# A nanobody interface with an HPr domain-containing protein

The starting design was a 120-residue nanobody (VHH), modelled with its CDR2, CDR3 and part of its framework against an HPr domain-containing protein from a Clostridiales bacterium.

Target sequence, possibly one domain of the protein: MRELYVTLPDVQRVQKFVSTLTKLNGDFELVSGGHVLDARSLMGIFTLDLAHPILLRVYDESQPNINAMRPFLADGEEEIR

Starting nanobody: QVQLQESGGGLVQAGGSLRLSCAASGSISSIDGMGWYRQAPGKQRELVAAIVNGDDTHYANSVKGRFTISRDNAANTVYLQMNSLKPEDTAVYYCNVVRLDSSGRLYDYWGQGTQVTVSS

Predicted structure:
Amino acid sequence: MRELYVTLPDVQRVQKFVSTLTKLNGDFELVSGGHVLDARSLMGIFTLDLAHPILLRVYDESQPNINAMRPFLADGEEEIR
Amino acid sequence: QVQLQESGGGLVQAGGSLRLSCAASGSISSIDGMGWYRQAPGKQRELVAAIVNGDDTHYANSVKGRFTISRDNAANTVYLQMNSLKPEDTAVYYCNVVRLDSSGRLYDYWGQGTQVTVSS
């Protein structure tokens, strides 16, 4: 499991993020304020504090999965291992 | 369990208005978000509008300025006021609710959908 911070500042970015995840294999979770949700839950994402970076759990750490997250990474998450 | 009942769809001419309603019932004590998605034939379902955490609203760019989401917390009902309707707004509109469970996990619930048809 890999933990990354993502920024999802508006509806268009959230929709692109969820659309991206729909094409990938494996589980992805967002964690904010002690709550956990399926990262593919678009409505659920809007219940989170979107003004700040959100913790993403990538359970399948395959290179395609990690690379697909690059456009959404928060500042300072530029290095993908 | 949460049950959702949508109403207010129908046929309307371009430039017209409709108001959708969605009433939630069942285990509704911790509803964290309510909103509307739509799906046109051959297209992916898309978010139209959401109202979360009380009064925080979000809209798809294609509907901003034309659609207004609101909720009646006492009735656990969400509304979508749709003005200046266009043929491209034609779709099945689905109510969606997210509810926090006792484990701290959010779950989605879906209505059966209501048809909106905008004629040119």

Numbering runs sequentially along each chain and follows no antibody scheme. Binder residues Y37, L47, A50, V52, H58, N96 and V98 covered a hydrophobic helical patch formed by target L42, M43 and F46, while binder N53 hydrogen-bonded to the backbone of target T47. In CDR3, G104 and L106 paired their backbones with that of V36 in a target strand, and D108 hydrogen-bonded to target S41.

All structures and outcomes here were computed, and none was measured in an assay.

## CDR3 and the flanks of the helical patch

In trial 1, Y59R and R105G caused the modelled interface to deteriorate relative to the start. Y59 in CDR2 had only grazed target V11, whereas R105 in CDR3 had formed a salt bridge with target E29. The variant could not be placed reliably. Glycine cannot supply that charge pair and may have loosened the loop.

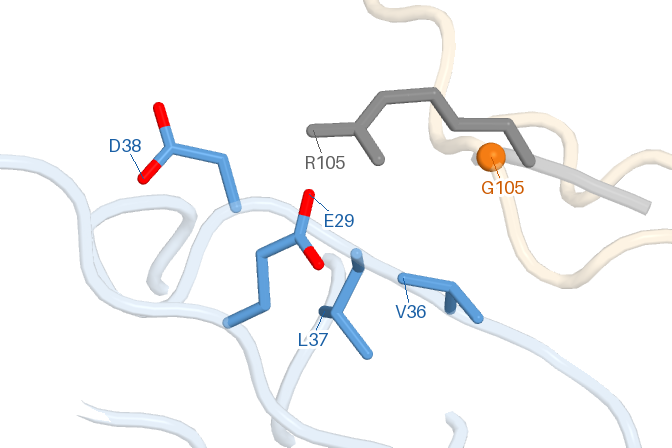
R105G is shown on the earlier pose near target E29, V36, L37 and D38, with close-ups coloured gray for old side chains, orange for new and blue for the target. Throughout, dashed lines are the polar contacts of just the one model drawn; some don't hold up in repeat predictions, and the text doesn't count them.

Trial 2 applied G33A and Y59W to the start, and the modelled interface deteriorated. G33 in CDR1 had made no consistent target contact, and Y59 was marginal. With no dependable placement for the variant, the contacts left this unexplained.

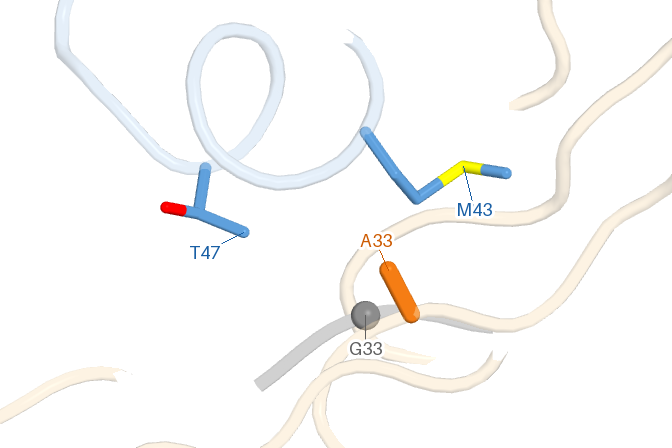
G33A is shown with target M43 and T47.

With H58I and R105Y in trial 3, the modelled interface improved greatly. In CDR2, I58 gave up histidine's contact with target V11 but stayed against F46, a nonpolar partner suited to isoleucine. Y105 exchanged the salt bridge for contact with target V36 and L37 and a hydrogen bond to the D38 backbone, and binder V98 reached target G44. Better hydrophobic matching plausibly helped, though neither change was tested alone. Both were carried forward.

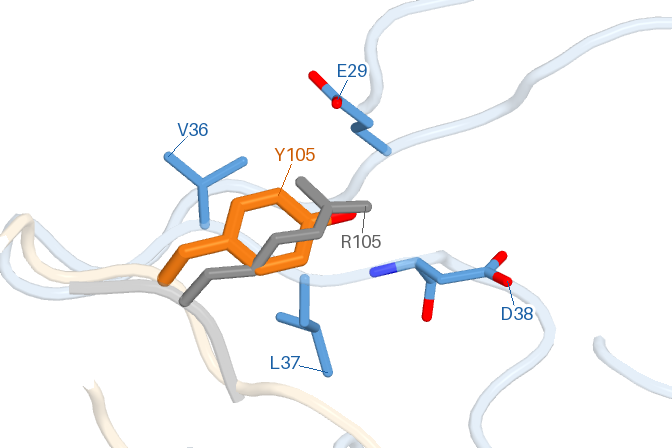
R105Y is shown with target E29, V36, L37 and D38.

## Between the target strand and helix

Trial 4 added G33I and D108Y, and the modelled interface deteriorated sharply against the best design so far. Binder G33 had lain at the edge of target M43, and D108 had hydrogen-bonded to target S41. No reliable arrangement emerged, perhaps because either bulky replacement crowded its site.

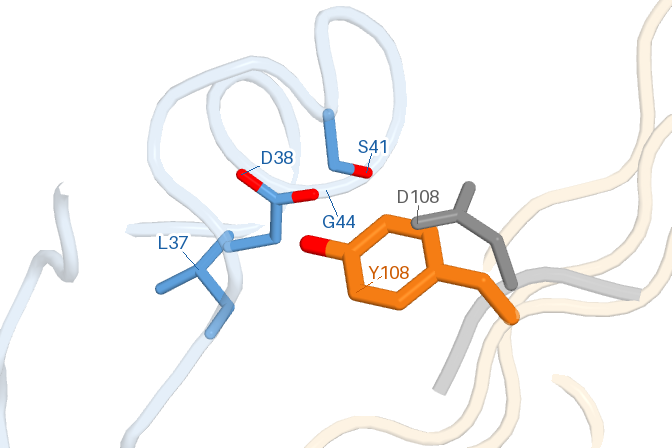
D108Y is shown on the earlier pose with target L37, D38, S41 and G44.

I58L and L106F, in trial 5, brought a large deterioration and left the nanobody's position uncertain. I58 had rested on target F46, while L106 had met target L37 and paired with the V36 backbone. Both changes preserved hydrophobicity, suggesting that shape also mattered at one or both sites.

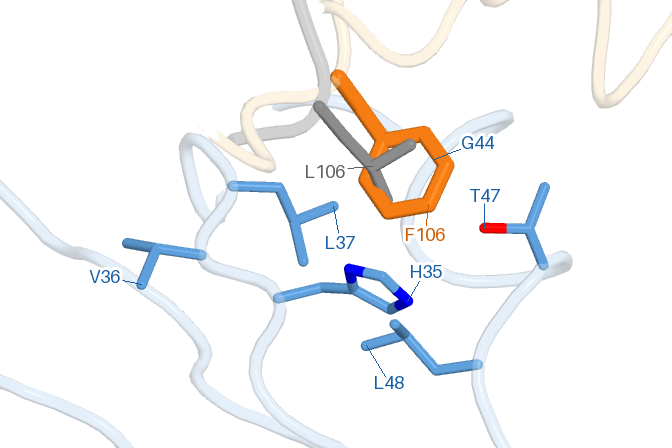
L106F is shown with target H35, V36, L37, G44, T47 and L48.

Trial 6 combined Y105M with L106Y, and the modelled interface deteriorated severely. Both original CDR3 residues had lain against target V36 and L37. The variant had no trustworthy placement, but removing one ring and adding another next door may have upset the fit along this strand.

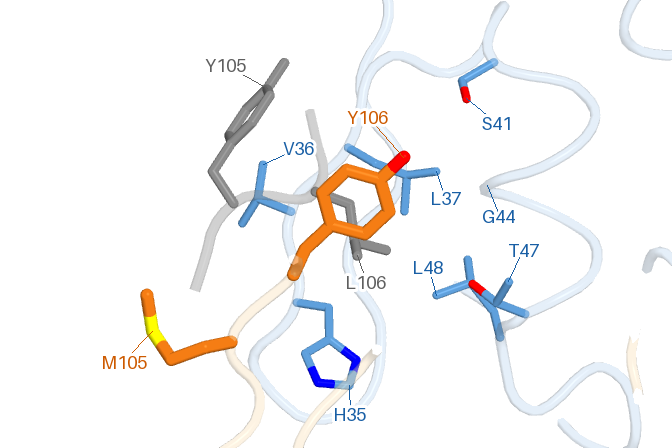
Y105M and L106Y are shown with target residues including H35, V36 and L37.

After I58M and V98F in trial 7, the modelled interface deteriorated markedly. I58 had contacted target F46, and V98 in CDR3 had sat against target M43 and G44. A phenyl ring may have been too large so near the helix, although no convincing complex was obtained to show this.

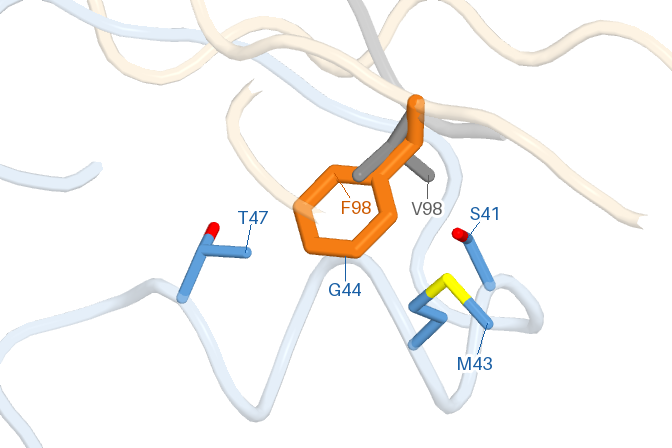
V98F is shown on the earlier pose with target S41, M43, G44 and T47.

Trial 8 introduced L100W and D108A, and the modelled interface deteriorated. In CDR3, L100 had met only target H35, whereas W100 also reached V36, L37 and L48 and hydrogen-bonded to T47. However, A108 lost the bond to target S41, and binder L106 lost its backbone pairing. Binder V98 and Y105 also parted from target G44 and L37, respectively. Tryptophan's added contacts apparently did not offset these losses.

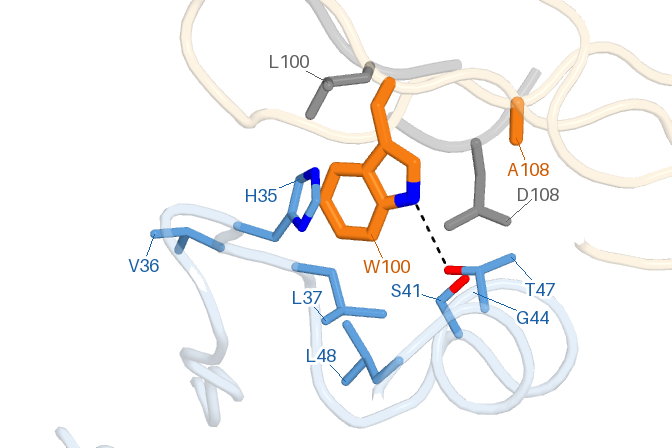
L100W and D108A are shown with target residues including H35, S41 and T47.

Pairing L100W with I58A in trial 9 also made the modelled interface deteriorate. W100 formed the same contacts, and A58 touched target V11 and F46. Binder V98 and Y105 suffered the same losses, and D108, though unchanged, no longer bonded to target S41. The repetition suggested that the large indole displaced its CDR3 neighbours.

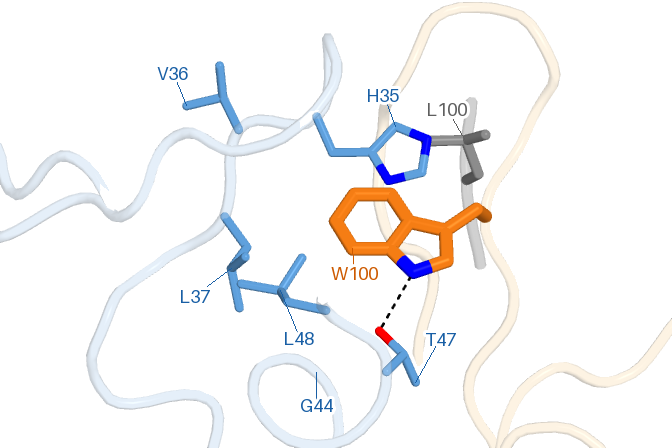
L100W is shown with target H35, V36, L37, G44, T47 and L48.

In trial 10, N53G and the reversion Y105R produced a large deterioration, with no credible placement. N53 in CDR2 had leaned on target T47, and Y105 had covered target V36 and L37. Arginine had been compatible with the starting complex, so losing the N53 side chain may have compounded the loss of the ring.

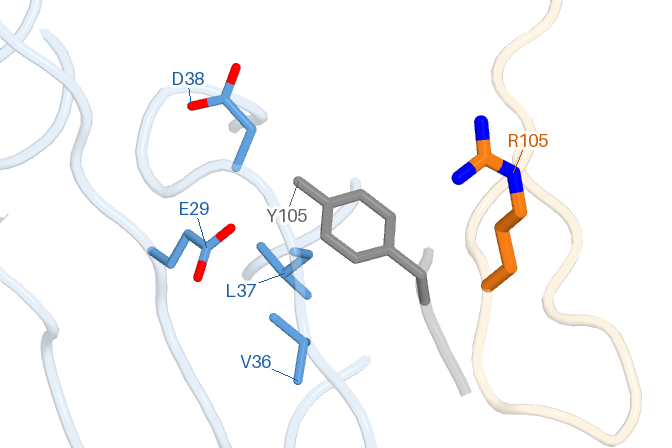
Y105R is shown with target E29, V36, L37 and D38.

Trial 11 tested L100Y and Y107T, and the modelled interface improved. Y100 kept the contact with target H35 while reaching T47 and hydrogen-bonding to it. Binder position 107 made no consistent contact before or after. As with tryptophan, V98 and Y105 parted from target G44 and L37, but the bonds to target V36 and S41 survived. Tyrosine may thus have bridged strand and helix with less disturbance. Both changes entered the best design so far.

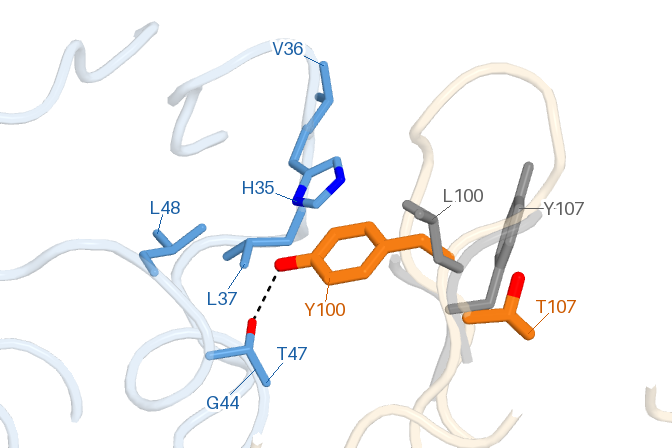
L100Y and Y107T are shown with target residues including H35, L37 and T47.

## CDR2 on the target helix

A50M and I58F, in trial 12, left the modelled interface essentially unchanged and were not kept. M50 added target F46 to its M43 contact, F58 met target V11 as well as F46, and binder V52 gained M43. Meanwhile, framework Y37 and L47 lost their packing against target M43 and F46, respectively. The larger side chains seemed merely to redistribute hydrophobic contact.

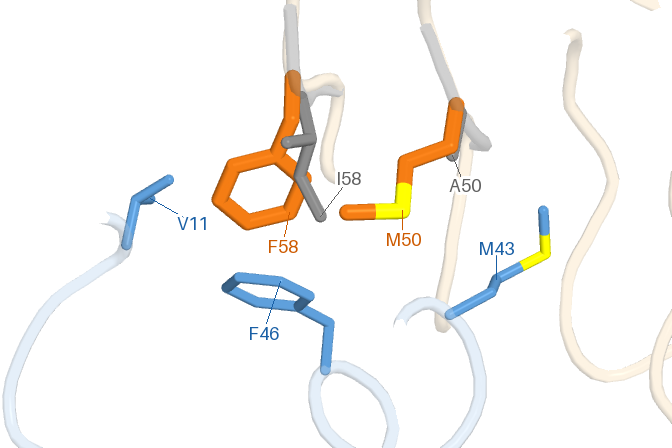
A50M and I58F are shown with target V11, M43 and F46.

When trial 13 introduced D32H and V52W, the modelled interface deteriorated greatly. H32 in CDR1 met target T47 more fully than aspartate had, but W52 kept only F46 of valine's contacts with target F46 and T47. Binder N53 lost both its packing and its hydrogen bond at T47, and Y100 lost its bond there too. Tryptophan's bulk may have pried this cluster apart.

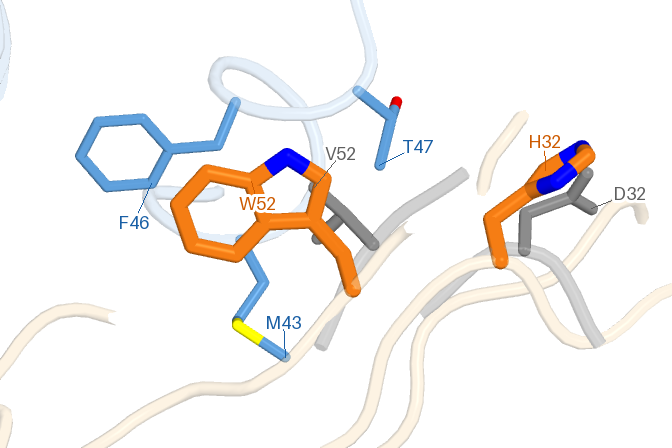
D32H and V52W are shown with target M43, F46 and T47.

## The CDR3 turn and the polar contacts

Trial 14 paired G35N with G104D, and a steep deterioration followed. Binder G35 in CDR1 had skimmed target M43, and G104 had paired with the target V36 backbone. The variant's placement was unresolved. Either site may have depended on glycine's small size or backbone freedom.

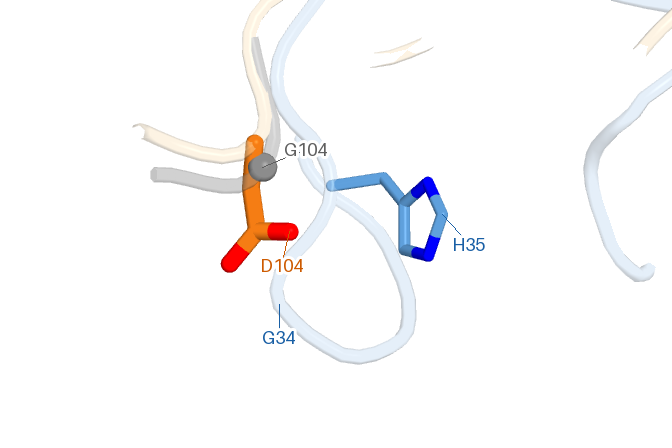
G104D is shown with target G34 and H35.

With S103R and D108E in trial 15, the modelled interface improved, and both changes were kept. R103, like serine, only brushed target G34, and E108 preserved the hydrogen bond to target S41. Glutamate's longer reach might have eased that bond, but the unchanged contacts did not explain the gain.

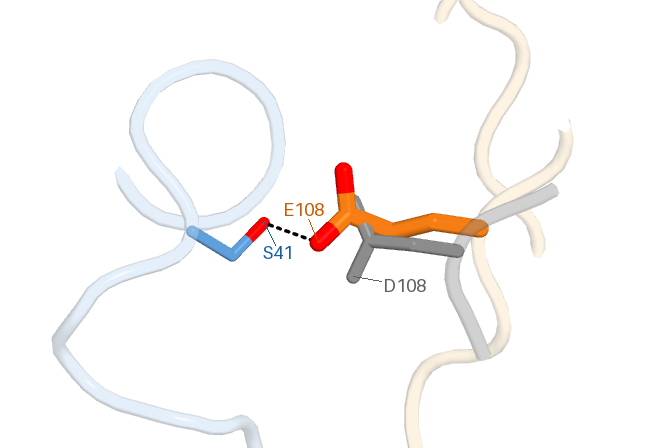
D108E is shown with target S41.

Trial 16 combined I58A and G104I, and the modelled interface deteriorated strongly. A58 still touched target F46, and I104 still paired with target V36. Binder R103 gained a backbone hydrogen bond to target H35, while N53 lost its packing against target T47. These modest shifts hardly explained the outcome, although thinner cover of F46 or strain in the turn was possible.

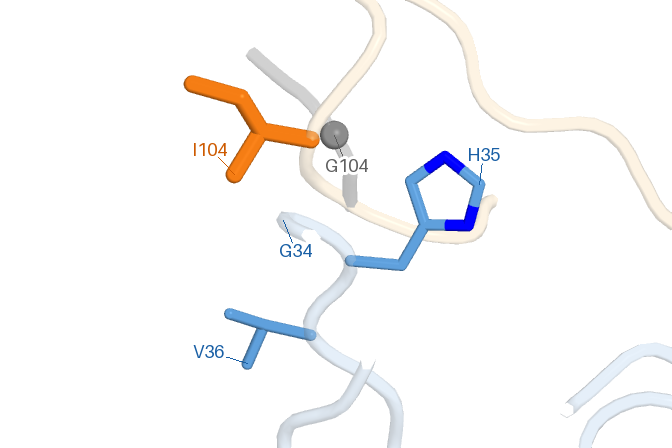
G104I is shown with target G34, H35 and V36.

In trial 17, V52D and N53K made the modelled interface deteriorate. Both original CDR2 residues had engaged target T47. D52 retained only a glancing contact with target F46, and K53 had no steady partner, although binder I58 gained target V11. Charged side chains probably suited this uncharged surface poorly.

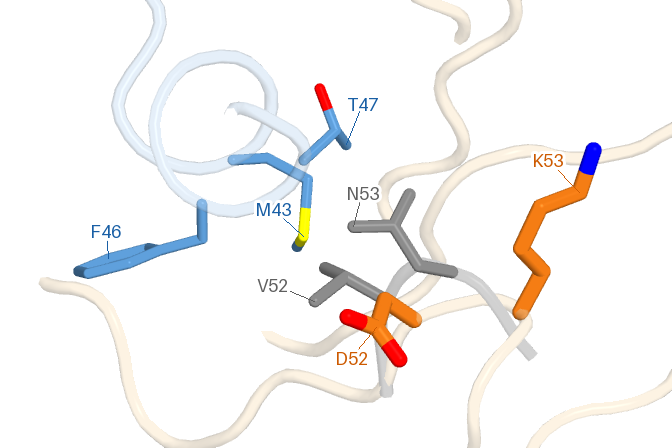
V52D and N53K are shown with target M43, F46 and T47.

## The interface as a whole

The best design overall came from trial 15 and carried H58I, L100Y, S103R, R105Y, Y107T and D108E. Its modelled interface was greatly improved over the start and was predicted with confidence.

Final nanobody: QVQLQESGGGLVQAGGSLRLSCAASGSISSIDGMGWYRQAPGKQRELVAAIVNGDDTIYANSVKGRFTISRDNAANTVYLQMNSLKPEDTAVYYCNVVRYDSRGYLTEYWGQGTQVTVSS

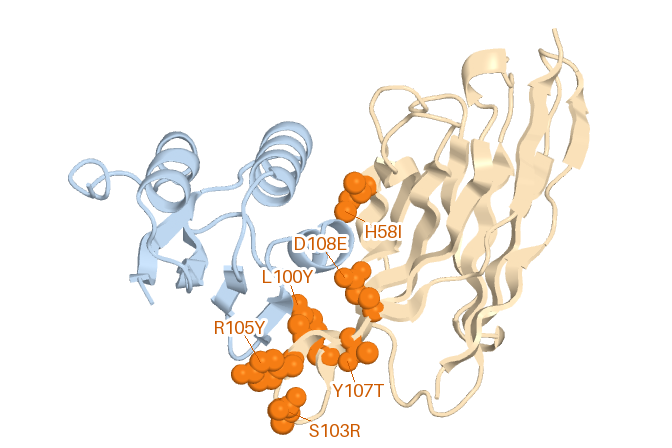
The final complex is shown with the target pale blue, the binder pale orange and side chains that differ from the start as orange spheres.

Because changes came in pairs, preferences at single positions remained inferences. Over target L42, M43 and F46, the predictions favored a mostly hydrophobic surface built from binder Y37, L47, A50, V52, I58, N96 and V98. Along the target strand, they favored glycine at binder position 104 and leucine at 106, both paired with the V36 backbone, and tyrosine between them. They also favored polar anchors, with binder N53 and Y100 bonded to target T47 and an acidic residue at 108 bonded to target S41.

The predictions disfavored designs with aromatic bulk at binder positions 52, 98, 106 or 108, tryptophan at 100, charges at 52 and 53, or replacements for glycines 33, 35 and 104. Side chains that added contacts appeared useful only when the hydrogen bonds to target V36 and S41 survived.